Side-chain replacements in a minibinder for an Escallonia protein

The target is a peptidase C1A papain C-terminal domain-containing protein from Escallonia, possibly a single domain of it.

Target sequence: MSLRLLPYLLSGIKGILKVKIQRIQSLKDASEDEILQAIRKQPLGGATQLCWEFKKFSGNGVFEGANYKVKEKHTFLVVGYGIENGIKYYKIQNSWGTAWGEGGYAKIRRDLVTNISFPVL

Starting minibinder: MKEFLLQLQSPDGSLLAIVPIPNTDDPELIILMIKSIFKKMGIEVTSKPKEVPAEKAEEVMEKMIEEFLKQ

Co-folded model of the target and the binder:
Amino acid sequence: MSLRLLPYLLSGIKGILKVKIQRIQSLKDASEDEILQAIRKQPLGGATQLCWEFKKFSGNGVFEGANYKVKEKHTFLVVGYGIENGIKYYKIQNSWGTAWGEGGYAKIRRDLVTNISFPVL
Amino acid sequence: MKEFLLQLQSPDGSLLAIVPIPNTDDPELIILMIKSIFKKMGIEVTSKPKEVPAEKAEEVMEKMIEEFLKQ
């Protein structure tokens, strides 16, 4: 648990917390290792380009992209990372319910994820 | 310019926090990140975003706090 958030999130304190986001810190120029370290500290935001294959993804294996026809991006949480069958991935949590992917999660090839960031409180 | 005021409530309906979400291309992502931070601290919350003009956000937030505290 982050002690920085404790004064803002203490349960049992009467009254309402006002929580201020100071900025959204981009990891655009961060090394891969810096991104992995950031994932260990907090969930990150990220995005990928939309395609039919992503919308229908079963969650089996690592999503490796498709023939993209639109420029629209979709955002999700980046909550983990790993390697499966030699493919480096981020583990993501989507917002499309638990029927999408594997219980609402998926593994996506790291180079398909852009706009990696986190809020600074 | 538009802002969102994110109301975070405990399961019993108590208002725990109001988070002003700054002008951003992706307010939905910021909402997800904030909820995940609470969840990692063991605090389950529901959220209710309210879109407001940025210049009125402080006023609306203070009124929301006052209304809740009257109950």
């Amino acid at each position: 648990m982050s002690l920085r958030l404790l004064p803002y999130l203490l349960s049992g304190i009467k009254g309402i917390l006002k929580v201020k986001i100071q900025r959204i810190q981009s990891l655009k120029d961060a090394s891969e290792d810096e991104i992995l370290q950031a994932i260990r500290k907090q969930p990150l935001g990220g995005a990928t380009q939309l395609c039919w294959e992503f919308k229908k993804f079963s969650g089996n294996g690592v999503f490796e992209g498709a023939n993209y026809k639109v420029k629209e991006k979709h955002t999700f949480l980046v909550v983990g990372y790993g390697i499966e069958n030699g493919i480096k991935y981020y583990k993501i949590q989507n917002s499309w319910g638990t029927a999408w992917g594997e219980g609402g999660y998926a593994k996506i090839r790291r180079d398909l994820v852009t706009n990696i960031s986190f809020p600074v409180l | 310019m538009k802002e969102f005021l994110l109301q975070l409530q405990s399961p019993d309906g108590s208002l725990l926090a109001i988070v002003p979400i700054p002008n951003t291309d992706d307010p939905e992502l910021i909402i997800l990140m904030i909820k995940s931070i609470f969840k990692k601290m063991g605090i389950e919350v529901t959220s209710k975003p309210k879109e407001v003009p940025a210049e009125k956000a402080e006023e609306v937030m203070e009124k929301m706090i006052e209304e809740f505290l009257k109950q």

All structures and effects on binding described here are computed rather than measured.

The first candidate carries S36->N in the binder's first helix, and it is predicted to bind worse than the starting design. S36 rests against the target's P43. With asparagine, the modelled complex is too uncertain to say what the new side chain touches, so the contacts cannot explain the loss. The starting design remains the template, the best design so far, on which each replacement is made.

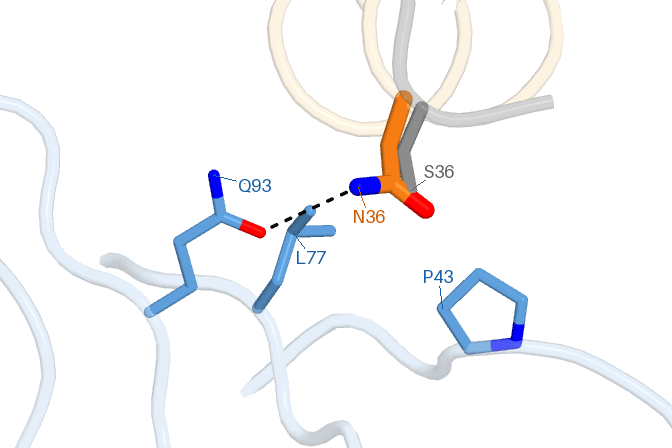
S36->N is shown with target P43, L77 and Q93, with the old side chain in gray, the new one in orange and the target's residues in blue. Here and below, any dashes link polar atoms that lie close in one sampled model; some don't hold up in repeat predictions, and the text doesn't count them.

With P20->M, in the binder's second strand, predicted affinity rises sharply. P20 only grazes the target's V19 and I21, whereas M20 forms backbone hydrogen bonds with both and lays its side chain against target K20. Proline has no backbone NH to donate, so replacing it probably lets the binder's strand pair further along the target's. The binder also shifts, bringing its P22 to target R23 and its I30 to P119, while S36 moves off P43. This candidate becomes the template.

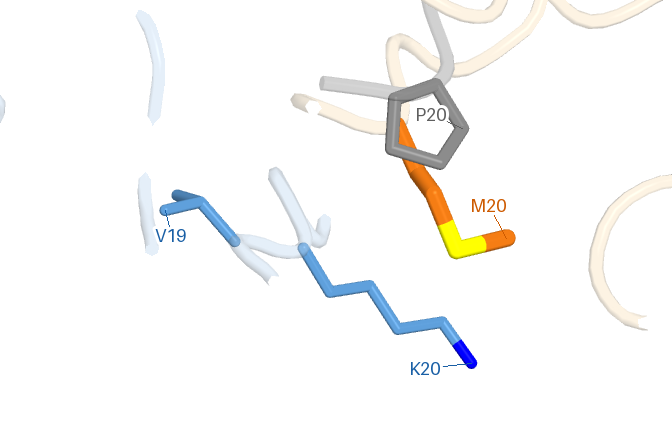
P20->M is shown with target V19 and K20.

I18->L, in the same strand, leaves predicted affinity about where it was. Both residues make backbone hydrogen bonds with the target's L17 and V19. Because these bonds belong to the main chain, a similar hydrophobic side chain can plausibly stand in without disturbing them. The template keeps I18.

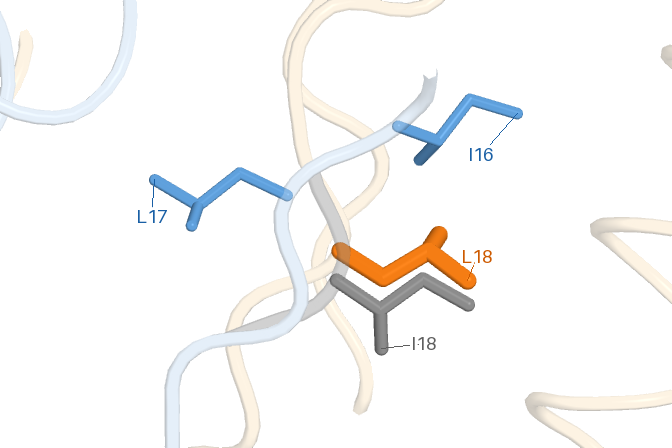
I18->L is shown with target I16 and L17.

The candidate with L16->E is predicted to bind about as well as the template. At this end of the binder's strand, leucine touches target L10 and bonds through its backbone to L17. Glutamate gives up the L10 contact, keeps the L17 bond and adds a backbone bond to target G15. The binder shifts, and its D26 loses a hydrogen bond to target T75. Gains and losses may cancel, and L16 stays.

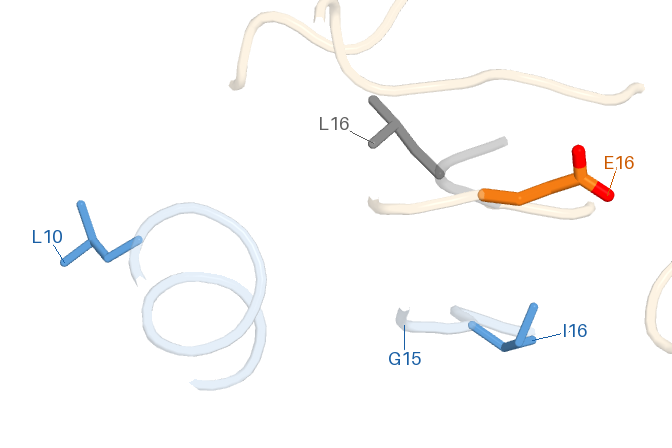
L16->E is shown with target L10, G15 and I16.

Predicted affinity falls with F38->Y, in the binder's first helix. Phenylalanine sits against L6, P7 and L10, a nonpolar face of a target helix, and tyrosine retains only P7. Binder L16 also loses its backbone bond to target L17. The added hydroxyl probably fits this greasy surface poorly, displacing the ring. The replacement is dropped.

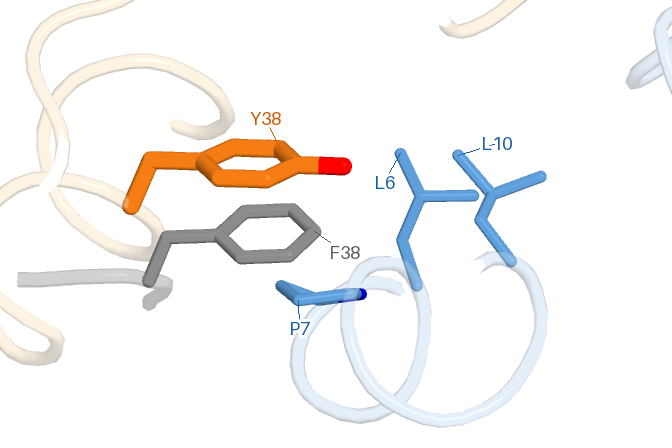
F38->Y is shown with target L6, P7 and L10.

Replacing the proline in the loop after the binder's second strand, P22->L, gives a candidate predicted to bind far worse. P22 contacts the target's I21 and R23. Leucine lies against K20 and Q22 instead and makes a backbone hydrogen bond with I21, but the binder shifts, breaking the bond from its D26 to target T75 and the contact of its I34 with L3. Proline's rigidity may set the loop's course, which a new hydrogen bond does not make up for. P22 is retained.

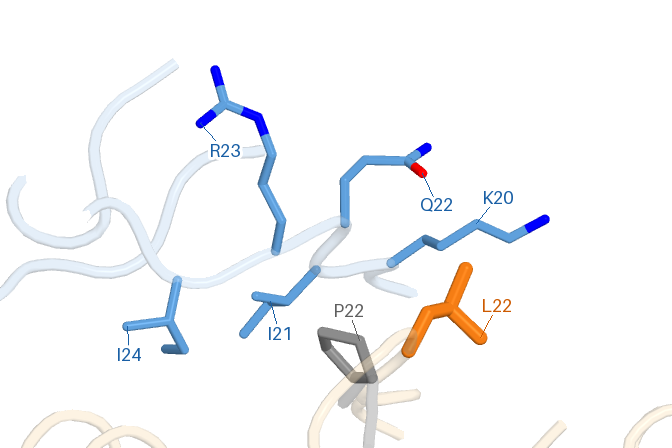
P22->L is shown with target K20, I21, Q22, R23 and I24.

F38->A lowers predicted affinity. Alanine makes no lasting contact where the binder's phenylalanine covered target L6, P7 and L10. Binder I37 and M41 pick up L6 and L10 respectively, apparently without compensating. Together with the tyrosine result, this suggests that the site needs both bulk and a nonpolar tip. The template keeps F38.

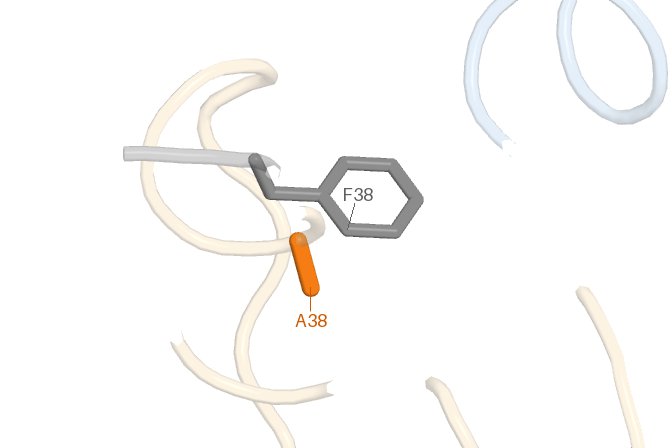
F38->A is shown with the old binder laid onto the new pose and no target residue near enough to draw.

With P22->V, the binder is predicted to bind much worse. Like leucine, valine trades the target's I21 and R23 for K20 and Q22. The disturbance reaches along the binder's strand, where L16 and A17 lose their hold on target L17. Since hydrophobic side chains of different shapes both fare badly, the useful feature is likely proline's ring and the backbone shape it imposes. P22 stays.

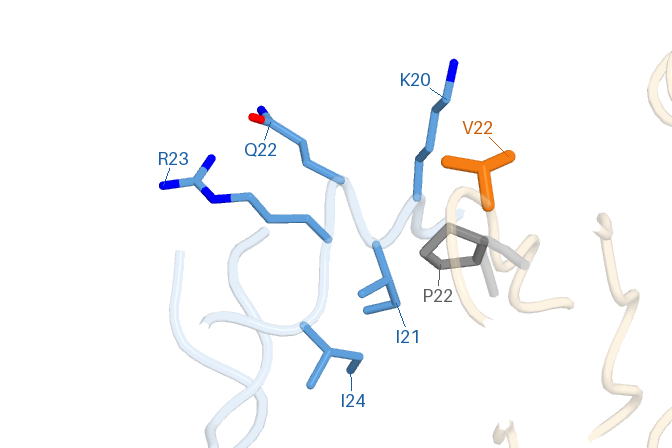
P22->V is shown with target K20, I21, Q22, R23 and I24.

M41->N, further along the binder's first helix, makes no real difference to predicted affinity. Methionine leans on the target's P7 and Y8, while asparagine keeps P7 and hydrogen bonds to Y8. Tyrosine offers both a ring and a polar group, which may be why either kind of partner serves. The template is unchanged.

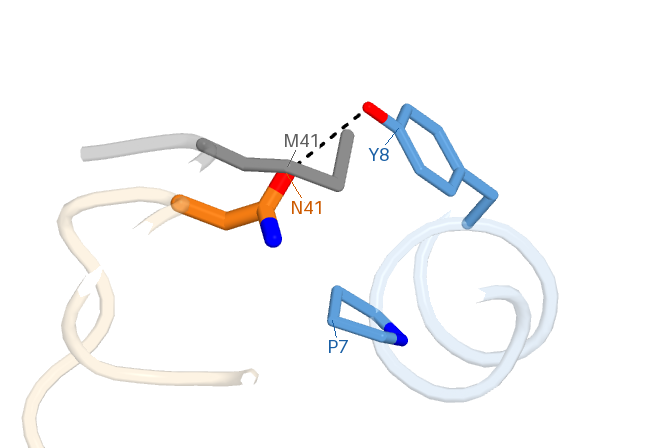
M41->N is shown with target P7 and Y8.

The candidate with S36->Y is predicted to bind better. In the present template, this helix serine just brushes the target's L77 and Q93. Tyrosine reaches across P43, L77, V79 and Q93. Its broad ring probably covers a largely nonpolar patch that serine leaves open. Asparagine, tried on the starting design, is larger than serine too, but offers no comparable nonpolar surface. This candidate becomes the template, carrying both M20 and Y36.

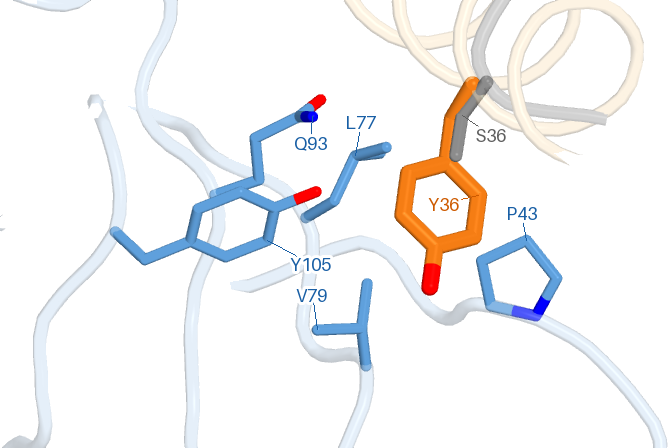
S36->Y is shown with target P43, L77, V79, Q93 and Y105.

One helical turn away, L32->M leaves predicted affinity essentially level. Leucine touches target L77, and methionine keeps that contact while extending to S95. Meanwhile, binder Y36 loses touch with target Q93, so the extra reach may simply be offset by its neighbour's loss. L32 is kept.

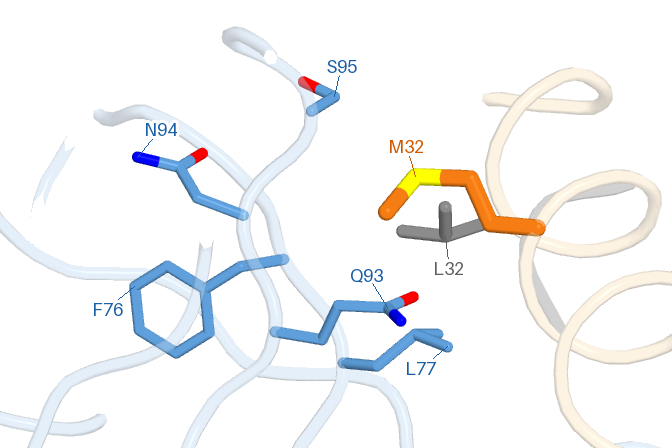
L32->M is shown with target F76, L77, Q93, N94 and S95.

M33->Y, in the same binder helix, is predicted to bind worse. Methionine nestles among the target's L3, L44, L77 and P119. Tyrosine loses L44 but adds Q42 and P43, including a hydrogen bond to the P43 backbone, while binder I37 loses its own contact with P43. A flexible chain likely suits this hydrophobic pocket better than a rigid ring that intrudes on a neighbour's place. The template retains M33.

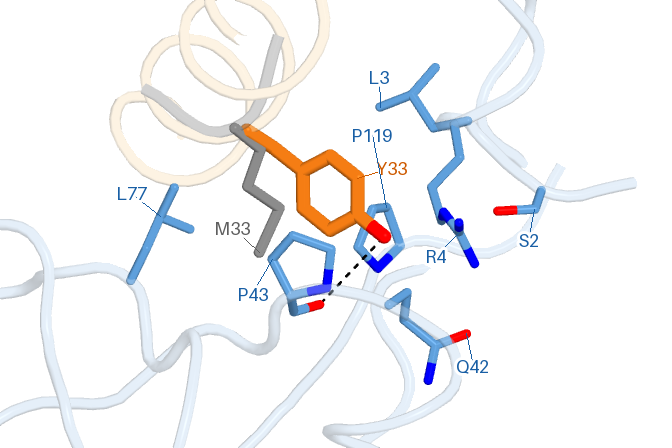
M33->Y is shown with target S2, L3, R4, Q42, P43, L77 and P119.

Predicted affinity holds steady with D26->E, in the loop leading into the binder's first helix. Both acids hydrogen bond to target T75, and the longer glutamate also rests against it. The loop seems able to present the same acidic group at either length, with no evident benefit from the added contact. D26 stays.

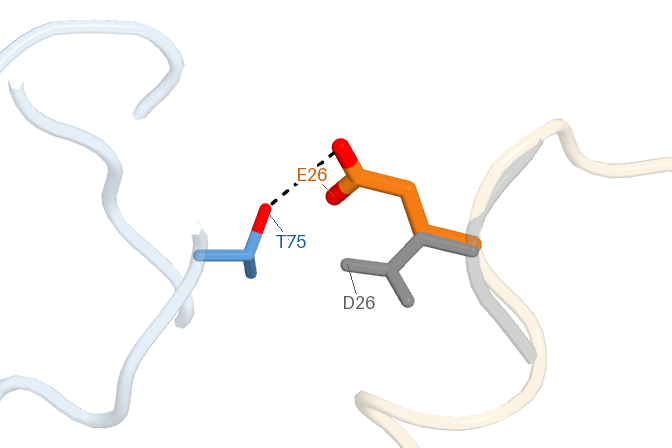
D26->E is shown with target T75.

In the binder's second helix, M61->A yields a candidate predicted to bind much as the template does. Methionine lies against target K18, which alanine scarcely reaches, and binder E58 now forms a salt bridge with that lysine. Either the methionine contributes little or the new charge pair makes up for it. The replacement is not carried forward.

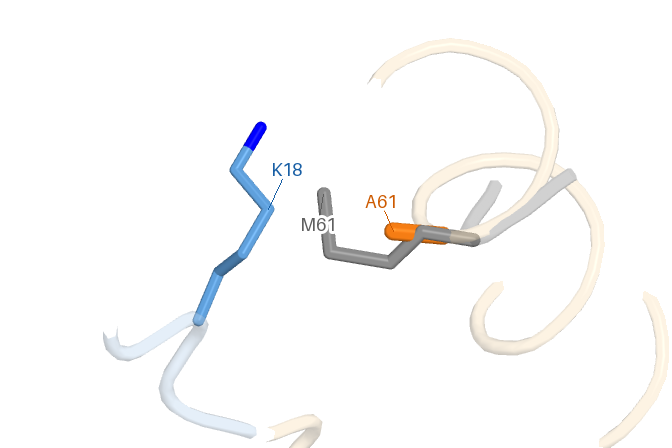
M61->A is shown with target K18.

I37->A, in the binder's first helix, brings predicted affinity down. Isoleucine spans the target's L3, R4, P7 and P43, whereas alanine keeps only R4 and P7. The branched side chain probably fills the space between the target's helix and its P43 loop, and a methyl group leaves a gap. The template keeps I37.

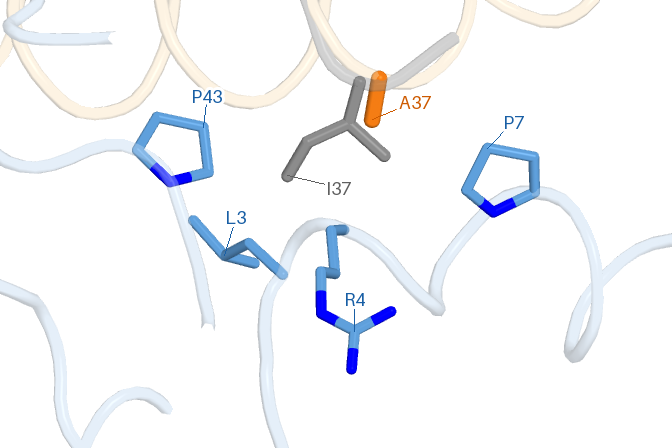
I37->A is shown with target L3, R4, P7 and P43.

The candidate with L15->Q, in the loop before the binder's second strand, is predicted to bind worse. Leucine contacts target I16. Glutamine instead lies against target L10 and hydrogen bonds to its backbone, while binder L16 and A17 lose contact with target L10 and L17 respectively. The nonpolar pairing with I16 appears to be worth more than the new bond, perhaps because it keeps this end of the strand seated. L15 is retained.

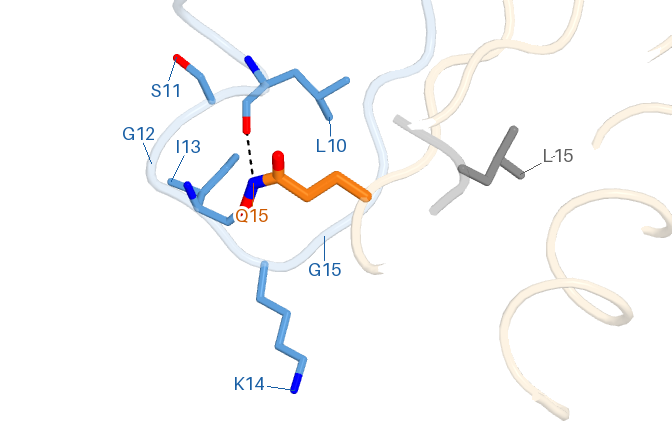
L15->Q is shown with the old binder laid onto the new pose, beside target L10, S11, G12, I13, K14 and G15.

The best design is the template carrying P20->M and S36->Y. It is predicted to bind far better than the starting design, and its interface is modelled with confidence.

Final minibinder: MKEFLLQLQSPDGSLLAIVMIPNTDDPELIILMIKYIFKKMGIEVTSKPKEVPAEKAEEVMEKMIEEFLKQ

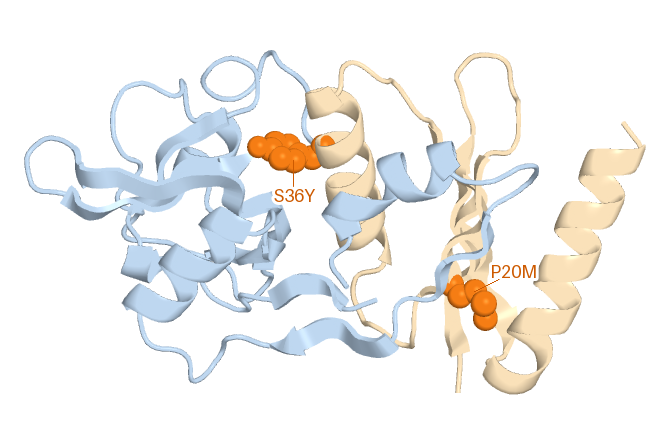
The whole final complex is shown with the target in pale blue, the binder in pale orange and the side chains that differ from the start as orange spheres.

For this target, the predictions favor a binder that pairs a strand with the target's L17 to I21 and presses a hydrophobic helix against the surface nearby. In the binder's strand, positions 16, 18 and 20 supply backbone hydrogen bonds, so position 20 is better served by a residue with a free backbone NH, such as methionine, than by proline. At the strand's ends, the predictions favor nonpolar L15 against target I16, and proline at position 22.

Along the binder's helix, they favor flexible M33 in the pocket of target L3, L44, L77 and P119, a broad tyrosine at position 36 over P43, L77 and V79, bulky I37 between L3 and P43, and nonpolar, aromatic F38 against L6, P7 and L10. Binder positions 16, 18, 26, 32, 41 and 61 tolerate the replacements tried, without predicted gain. The changes to avoid are shrinking I37 or F38, putting tyrosine at 33 or 38, introducing a polar amide at 15 or 36, and replacing P22, even when the new residue brings a hydrogen bond of its own.